An isoleucine at the end of a polar helical stretch marked the binding site on the target, 7,8-dihydroneopterin aldolase from Cytophagales.

Target sequence: MKHTIALEGLEFFAYHGFFEEEQKIGNKYGVDLFVDTNFDDAAQTDNLEGTINYMDLYEIVKEVMNVSSKLLEHLGQKIVDEIYKKWPKSALQVRVKIKKFNPPIGGICHASSISITH

Starting minibinder, 94 residues: GNPYEPPDFKSEEDVEALIEEVKERFKKLIDELIEKGIDLPYGEISEKSLKEDEEKINDPNVPENQKLFYKFPKLQLKALREFLEELKRRRAEQ

The two are predicted to dock like this:
Amino acid sequence: MKHTIALEGLEFFAYHGFFEEEQKIGNKYGVDLFVDTNFDDAAQTDNLEGTINYMDLYEIVKEVMNVSSKLLEHLGQKIVDEIYKKWPKSALQVRVKIKKFNPPIGGICHASSISITH
Amino acid sequence: GNPYEPPDFKSEEDVEALIEEVKERFKKLIDELIEKGIDLPYGEISEKSLKEDEEKINDPNVPENQKLFYKFPKLQLKALREFLEELKRRRAEQ
């Protein structure tokens, strides 16, 4: 049986970007993360061992977002990879969306984004 | 410390100090961009982005120490807007 654990609306100030100068300027980023898993045992027993820990998910996202990268796709893939590495049996599907606010695309744009489903 | 590490601050004074560092970094970057003839493809800053940070700062349910995490991006974005305006001005003088 599949259930979903999510962190929604995470925000980071970080130094990513395709342009070298973009990485020097810094930017705000948003991250939404959804992990499909089975936590029937945790739901029945009120025991953390039967579920994926929200705090561990947050630390993975934080550590990935704190290392400068050129592409949002690379950041998203690193988050996915680290989740499956930590929970190779429990993580059944990972969906991550990363937004870059005020992207340097030549026009007025609130955010650009990528989404990965694995 | 490291100018490319995520901000970590405990007070308004920490935010203000970091913003002054950002402004000094931007001054040096303007000189570099003009010298190298580099044009960054930033458009005008979205008013929605400015408003979103303002709403968090003014939300009475947000703890004061958490408001610093919204205040810094707001101030940095305003500094970025001033930086882009100054860059345009410098290029118009050429």

That residue, target Ile25, was surrounded by binder Phe26, Leu29, Tyr42, Gln76 and Leu80. Each round made substitutions in the best binder so far, the incumbent. All structures and effects on binding came from computation, not experiment.

In round 1, Leu33 to Val, Leu40 to Tyr, Ile45 to Met and Ser49 to Val were a predicted loser for binding. In helix 2, Val49 traded hydrogen bonds to target Asn102 and His110 for packing on Phe101 and Asn102, while Val33 in helix 1 nearly lost target Glu21. Added loop contacts, from Tyr40 to target Ile25 and Met45 to target Asn102, brought no net benefit.

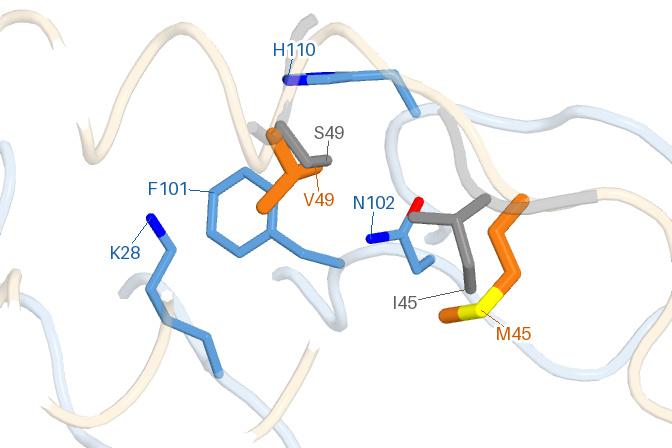
Ser49 to Val and Ile45 to Met near target Phe101, Asn102 and His110, with old side chains gray, new ones orange and target residues blue. Here and below, any dashes link polar atoms that lie close in one sampled model; some don't hold up in repeat predictions, and the text doesn't count them.

Swapped into the incumbent in round 2, Asp8 to Glu and Ser49 to Arg boosted predicted binding and were kept. Arg49 gave up serine's hydrogen bonds but formed one to target Asn27 and lay against Lys28 and Phe101. Binder Asn2 also gained a hydrogen bond to target Ser68. Loop position 8 had no stable contact either way, so arginine's reach was a plausible, though not isolated, cause.

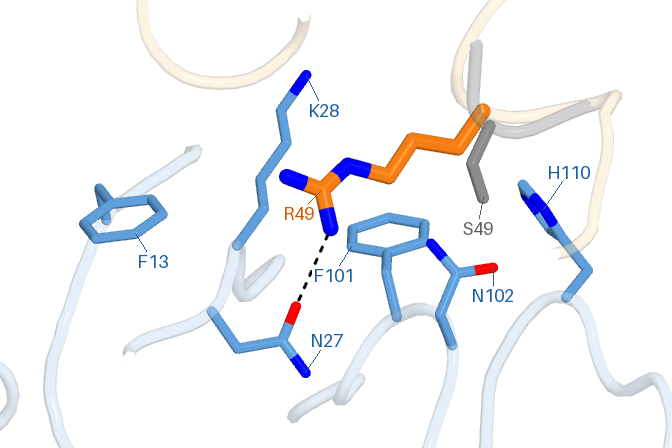
Ser49 to Arg near target Asn27, Lys28, Phe101, Asn102 and His110.

Modelled binding after Tyr4 to Trp and Pro7 to Met, in round 3, moved little either way, and the incumbent stayed. In the N-terminal loop, Trp4 kept target Tyr15 but lost Lys24, and Met7 let go of target Phe13. The contacts did not explain why these losses cost so little.

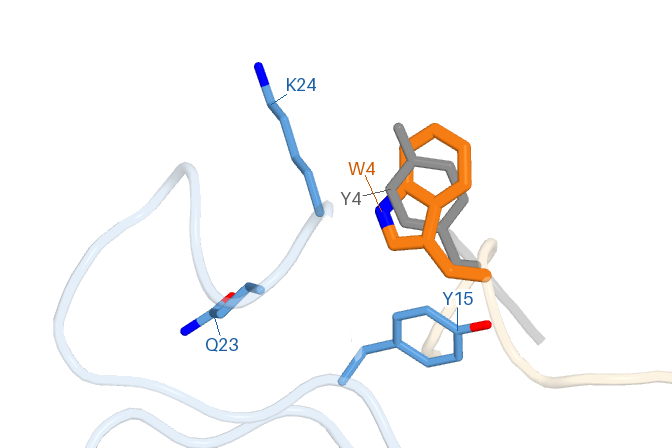
Tyr4 to Trp near target Tyr15, Gln23 and Lys24.

After Leu29 to Phe and Gln76 to Met in round 4, predicted binding was sharply reduced, and the binder could not be placed reliably. Leu29 in helix 1 had touched target Glu21 and Ile25, while Gln76 in helix 3 had hydrogen-bonded to the Ile25 backbone. Methionine cannot donate that bond and phenylalanine may have crowded the site, so either could have been responsible.

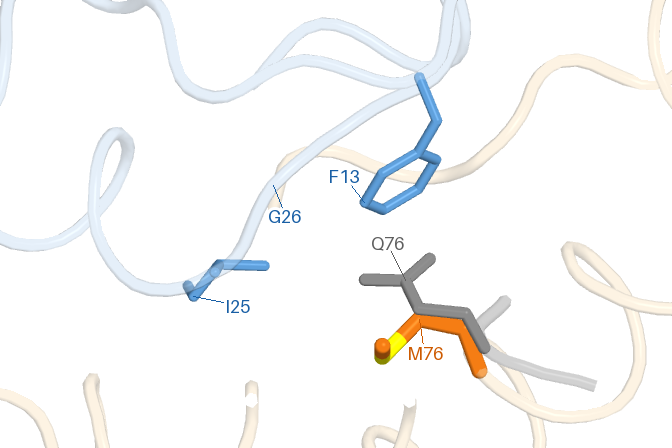
Gln76 to Met, laid onto the earlier pose, near target Phe13, Ile25 and Gly26.

In round 5, Phe26 to His, Tyr42 to Leu, Gly43 to Ser and Phe69 to Asn made for a far worse predicted binder, with no dependable binding mode. Phe26 and Tyr42 had flanked target Ile25, Gly43 had grazed target Gly106 and Gly107, and Phe69 had met target Glu11. Lost aromatic packing or a less flexible loop may have contributed.

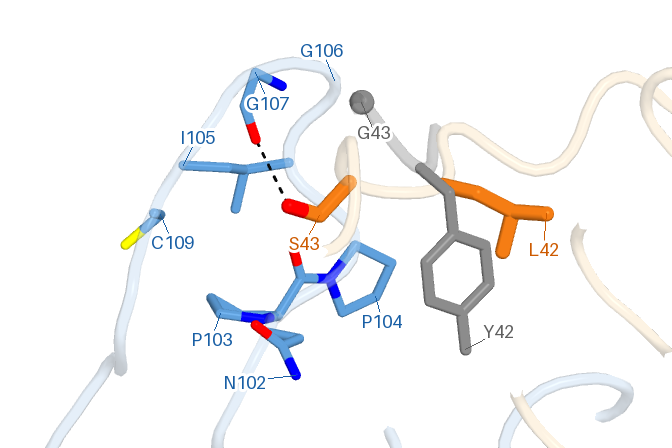
Gly43 to Ser and Tyr42 to Leu near target Pro104, Gly106 and Gly107.

The computed interface for round 6, with Ile38 to His, Ile45 to Glu, Gln76 to Tyr and Leu77 to Gln, was far worse than the incumbent's, and its geometry was uncertain. Three aliphatic side chains had become polar: Ile38, formerly against target Glu21, and Ile45 and Leu77, against target Asn102. Tyr76 may also have been too long to bond to the target Ile25 backbone.

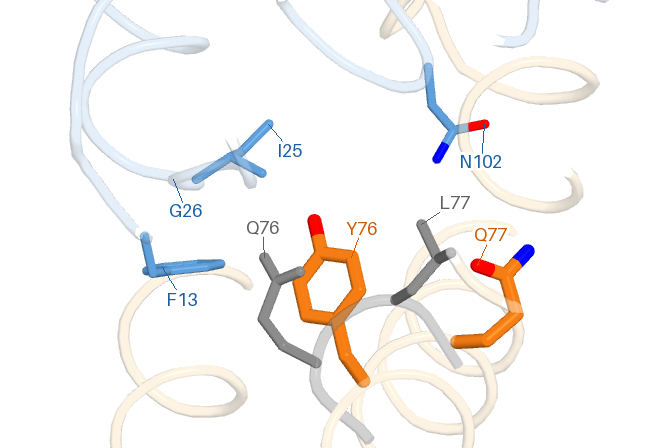
Gln76 to Tyr and Leu77 to Gln, laid onto the earlier pose, near target Phe13, Ile25 and Asn102.

In round 7, Glu32 to Gln, Tyr42 to Phe, Lys48 to Tyr and Leu80 to Tyr lost heavily in predicted binding. The set removed the charge that Glu32 had paired with target Lys24 and the hydroxyl of Tyr42, and put rings where Lys48 had met target His110 and Leu80 target Ile25. Without a trustworthy pose, the cause remained open.

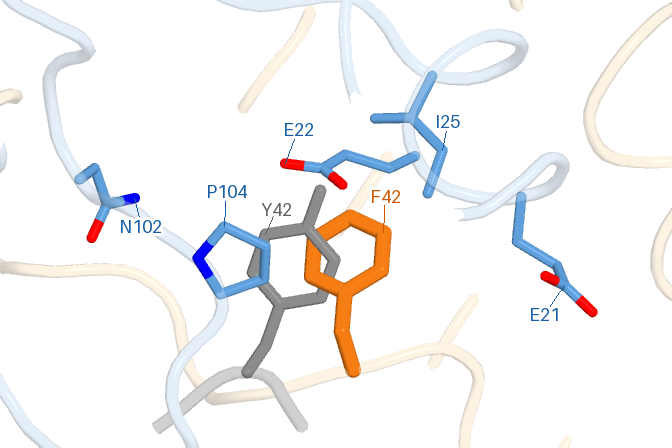
Tyr42 to Phe near target Glu22, Ile25 and Pro104.

Introduced in round 8, Glu44 to Leu and Ile45 to Ser severely impaired predicted binding and left the docking unresolved. These loop positions had rested on target Ile108 and Asn102, respectively. Reversing their polar and hydrophobic pattern may have reshaped the loop.

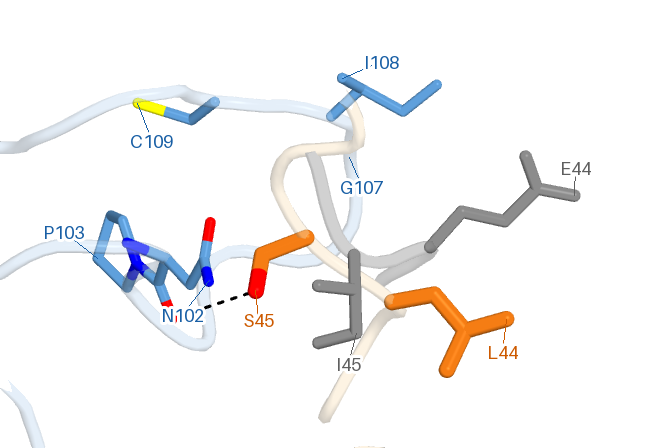
Glu44 to Leu and Ile45 to Ser near target Asn102 and Ile108.

Per the model, binding after Pro73 to Asn in round 9 moved upward, and the substitution was carried forward. Proline had only brushed target Lys28, whereas asparagine packed against it, and binder Phe69 gained target Phe12 and Phe13. Removing a proline from helix 3 probably let it sit better on the target's strands, outweighing the hydrogen bonds lost from binder Asn2 to target Ser68 and binder Arg49 to target Asn27.

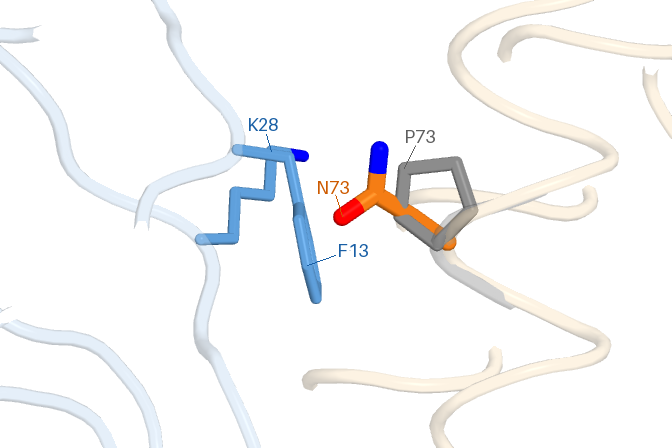
Pro73 to Asn near target Phe13 and Lys28.

After Gly1 to Asn, Pro41 to Leu, Tyr42 to Lys and Ile45 to His in round 10, expected binding was greatly reduced, and no convincing complex emerged. Pro41 had contacted target Phe19 and Pro104 and made backbone hydrogen bonds with Ile105 and Gly106, while Tyr42 had bridged target Ile25 and Pro104. Positions 1 and 45 had made little contact, leaving that loop pair the likelier suspect.

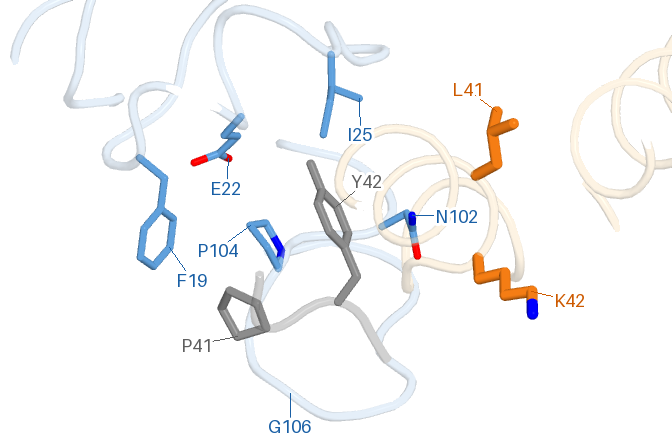
Pro41 to Leu and Tyr42 to Lys, laid onto the earlier pose, near target Phe19, Ile25 and Pro104.

In round 11, Arg49 to Lys, Phe69 to Leu, Asn73 to Ser and Leu80 to Phe made for a worse modelled binder. Lys49 gained a salt bridge to target Glu11, Ser73 hydrogen-bonded to target Lys28, and Phe80 stayed on target Ile25. However, Leu69 lost the ring's contacts with target Glu11, Phe12, Phe13 and Lys28, and binder Tyr70 lost its hydrogen bond to target Glu11. These helix 3 losses seemed to outweigh the polar gains.

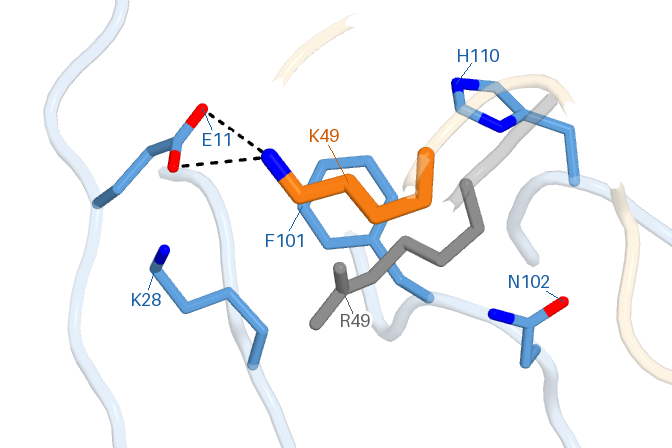
Arg49 to Lys near target Glu11, Lys28 and Phe101.

The predicted interface for round 12, with Asn2 to Pro, Pro6 to Glu, Leu29 to Ala and Glu44 to Phe, was far poorer than the incumbent's. Pro2 lost a hydrogen bond to the target Gln23 backbone, and Ala29 no longer reached target Glu21 or Ile25. Glu6 shifted from target Asn66 to Lys62, while Phe44 remained on target Ile108. Binder Tyr4, Ile38 and Pro41 also shed contacts, suggesting a wider loosening.

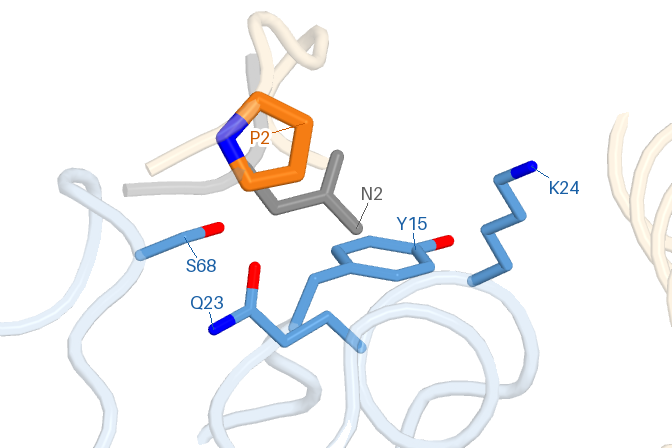
Asn2 to Pro near target Gln23 and Ser68.

In round 13, Pro6 to Asn, Ile30 to Val, Asp53 to Glu and Gln76 to His were a predicted winner and entered the incumbent. Asn6 hydrogen-bonded to target Asn66 and the Met65 backbone, as proline's side chain could not, and binder Glu8 gained a salt bridge to target Lys62. His76 kept glutamine's contacts and added packing on target Ile25, which binder Leu80 released. Glu53 preserved the salt bridge to target Lys28, and Val30 made no stable contact. Positions 6 and 76 looked most influential, but neither was tested alone.

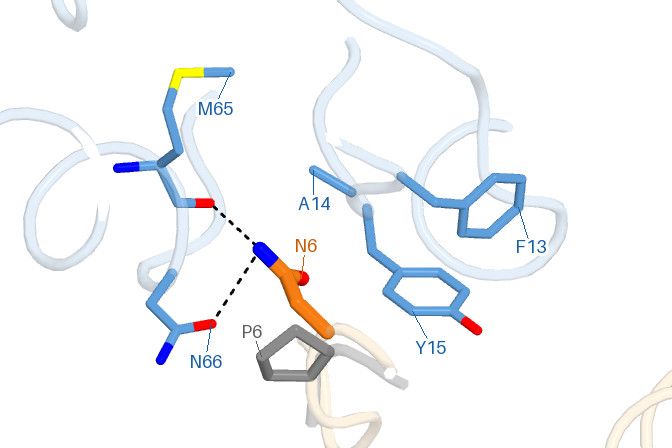
Pro6 to Asn near target Ala14, Met65 and Asn66.

Placed in the incumbent in round 14, Leu33 to His and Glu53 to Gly impaired predicted binding. His33 still touched target Glu21, but neighbouring binder Leu29 slid from target Glu21 and Ile25 to Lys24. Gly53 lost the salt bridge to target Lys28 and may also have destabilised helix 2.

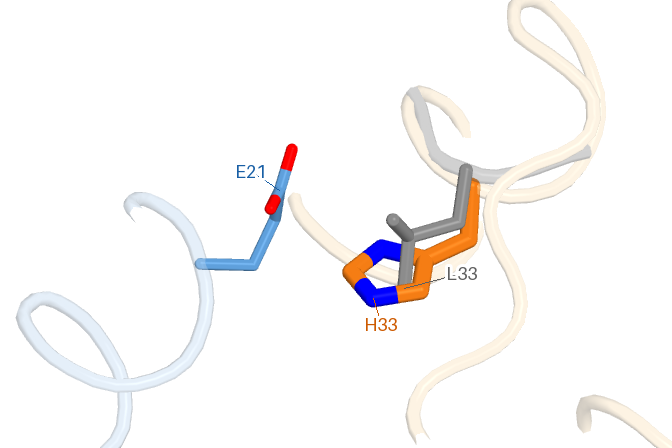
Leu33 to His near target Glu21.

Computed binding after Glu44 to Val, in round 15, moved neither clearly up nor down, and the substitution was not kept. Glutamate had only skimmed target Asn102 and Ile108, and valine skimmed Asn102 alone, consistent with a loop position that was by then peripheral.

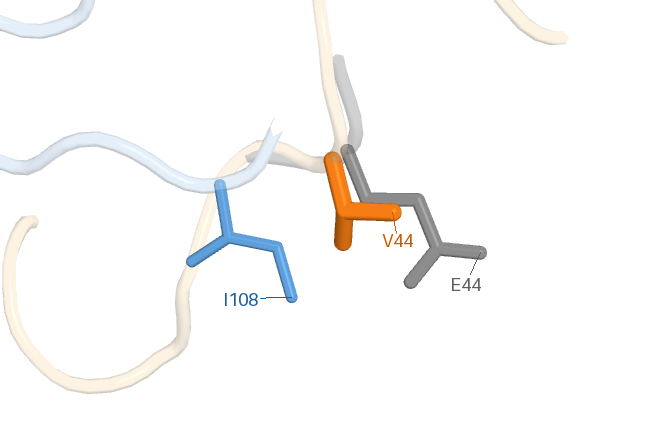
Glu44 to Val near target Ile108.

After Glu8 to Gln and Tyr70 to Val in round 16, predicted binding fell steeply. Neutral Gln8 lost the salt bridge to target Lys62, and the short Val70 lost both packing and a hydrogen bond with target Glu11. Binder Glu52 also lost its bond to target His110, and binder Phe69 its contact with target Lys28. Either substitution could have removed an anchor.

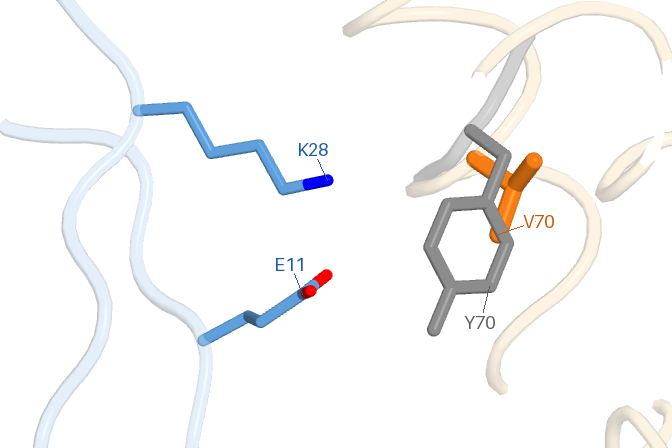
Tyr70 to Val near target Glu11 and Lys28.

The best design was that of round 13, predicted to bind far better than the start, with a confidently modelled interface. It carried Pro6 to Asn, Asp8 to Glu, Ile30 to Val, Ser49 to Arg, Asp53 to Glu, Pro73 to Asn and Gln76 to His.

Final sequence: GNPYENPEFKSEEDVEALIEEVKERFKKLVDELIEKGIDLPYGEISEKRLKEEEEKINDPNVPENQKLFYKFNKLHLKALREFLEELKRRRAEQ

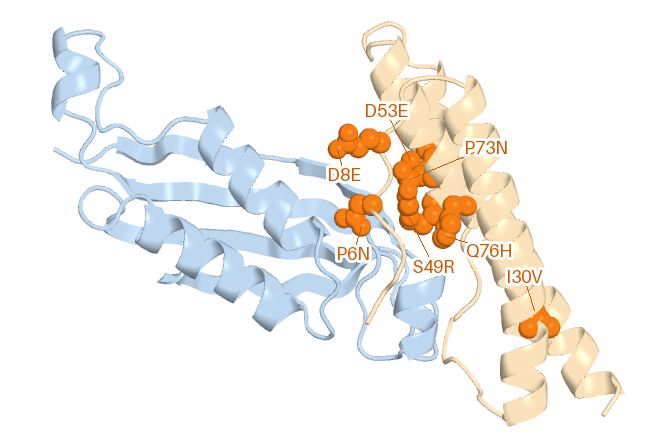
The final complex, with the target pale blue, the binder pale orange and side chains that differ from the start as orange spheres.

Overall, the predictions favored hydrophobic cover for target Ile25 from binder Phe26, Leu29, Tyr42 and Phe83, with a donor such as His76 bonding to its backbone. They favored binder Pro41 against the target's Pro104 loop, and aromatic residues at 69, 70 and 72 over target Glu11 to Phe13, with asparagine rather than proline at 73. Around this core, the preferred design set Asn6 against target Asn66, Arg49 against target Phe101, and acidic residues at 8, 32 and 53 opposite target Lys62, Lys24 and Lys28, respectively. Although most substitutions were tested in groups, the predictions argued against removing those charges or rings, resizing Leu29, placing methionine or tyrosine at 76, or remodelling the binder loop around Pro41, Tyr42 and Ile45.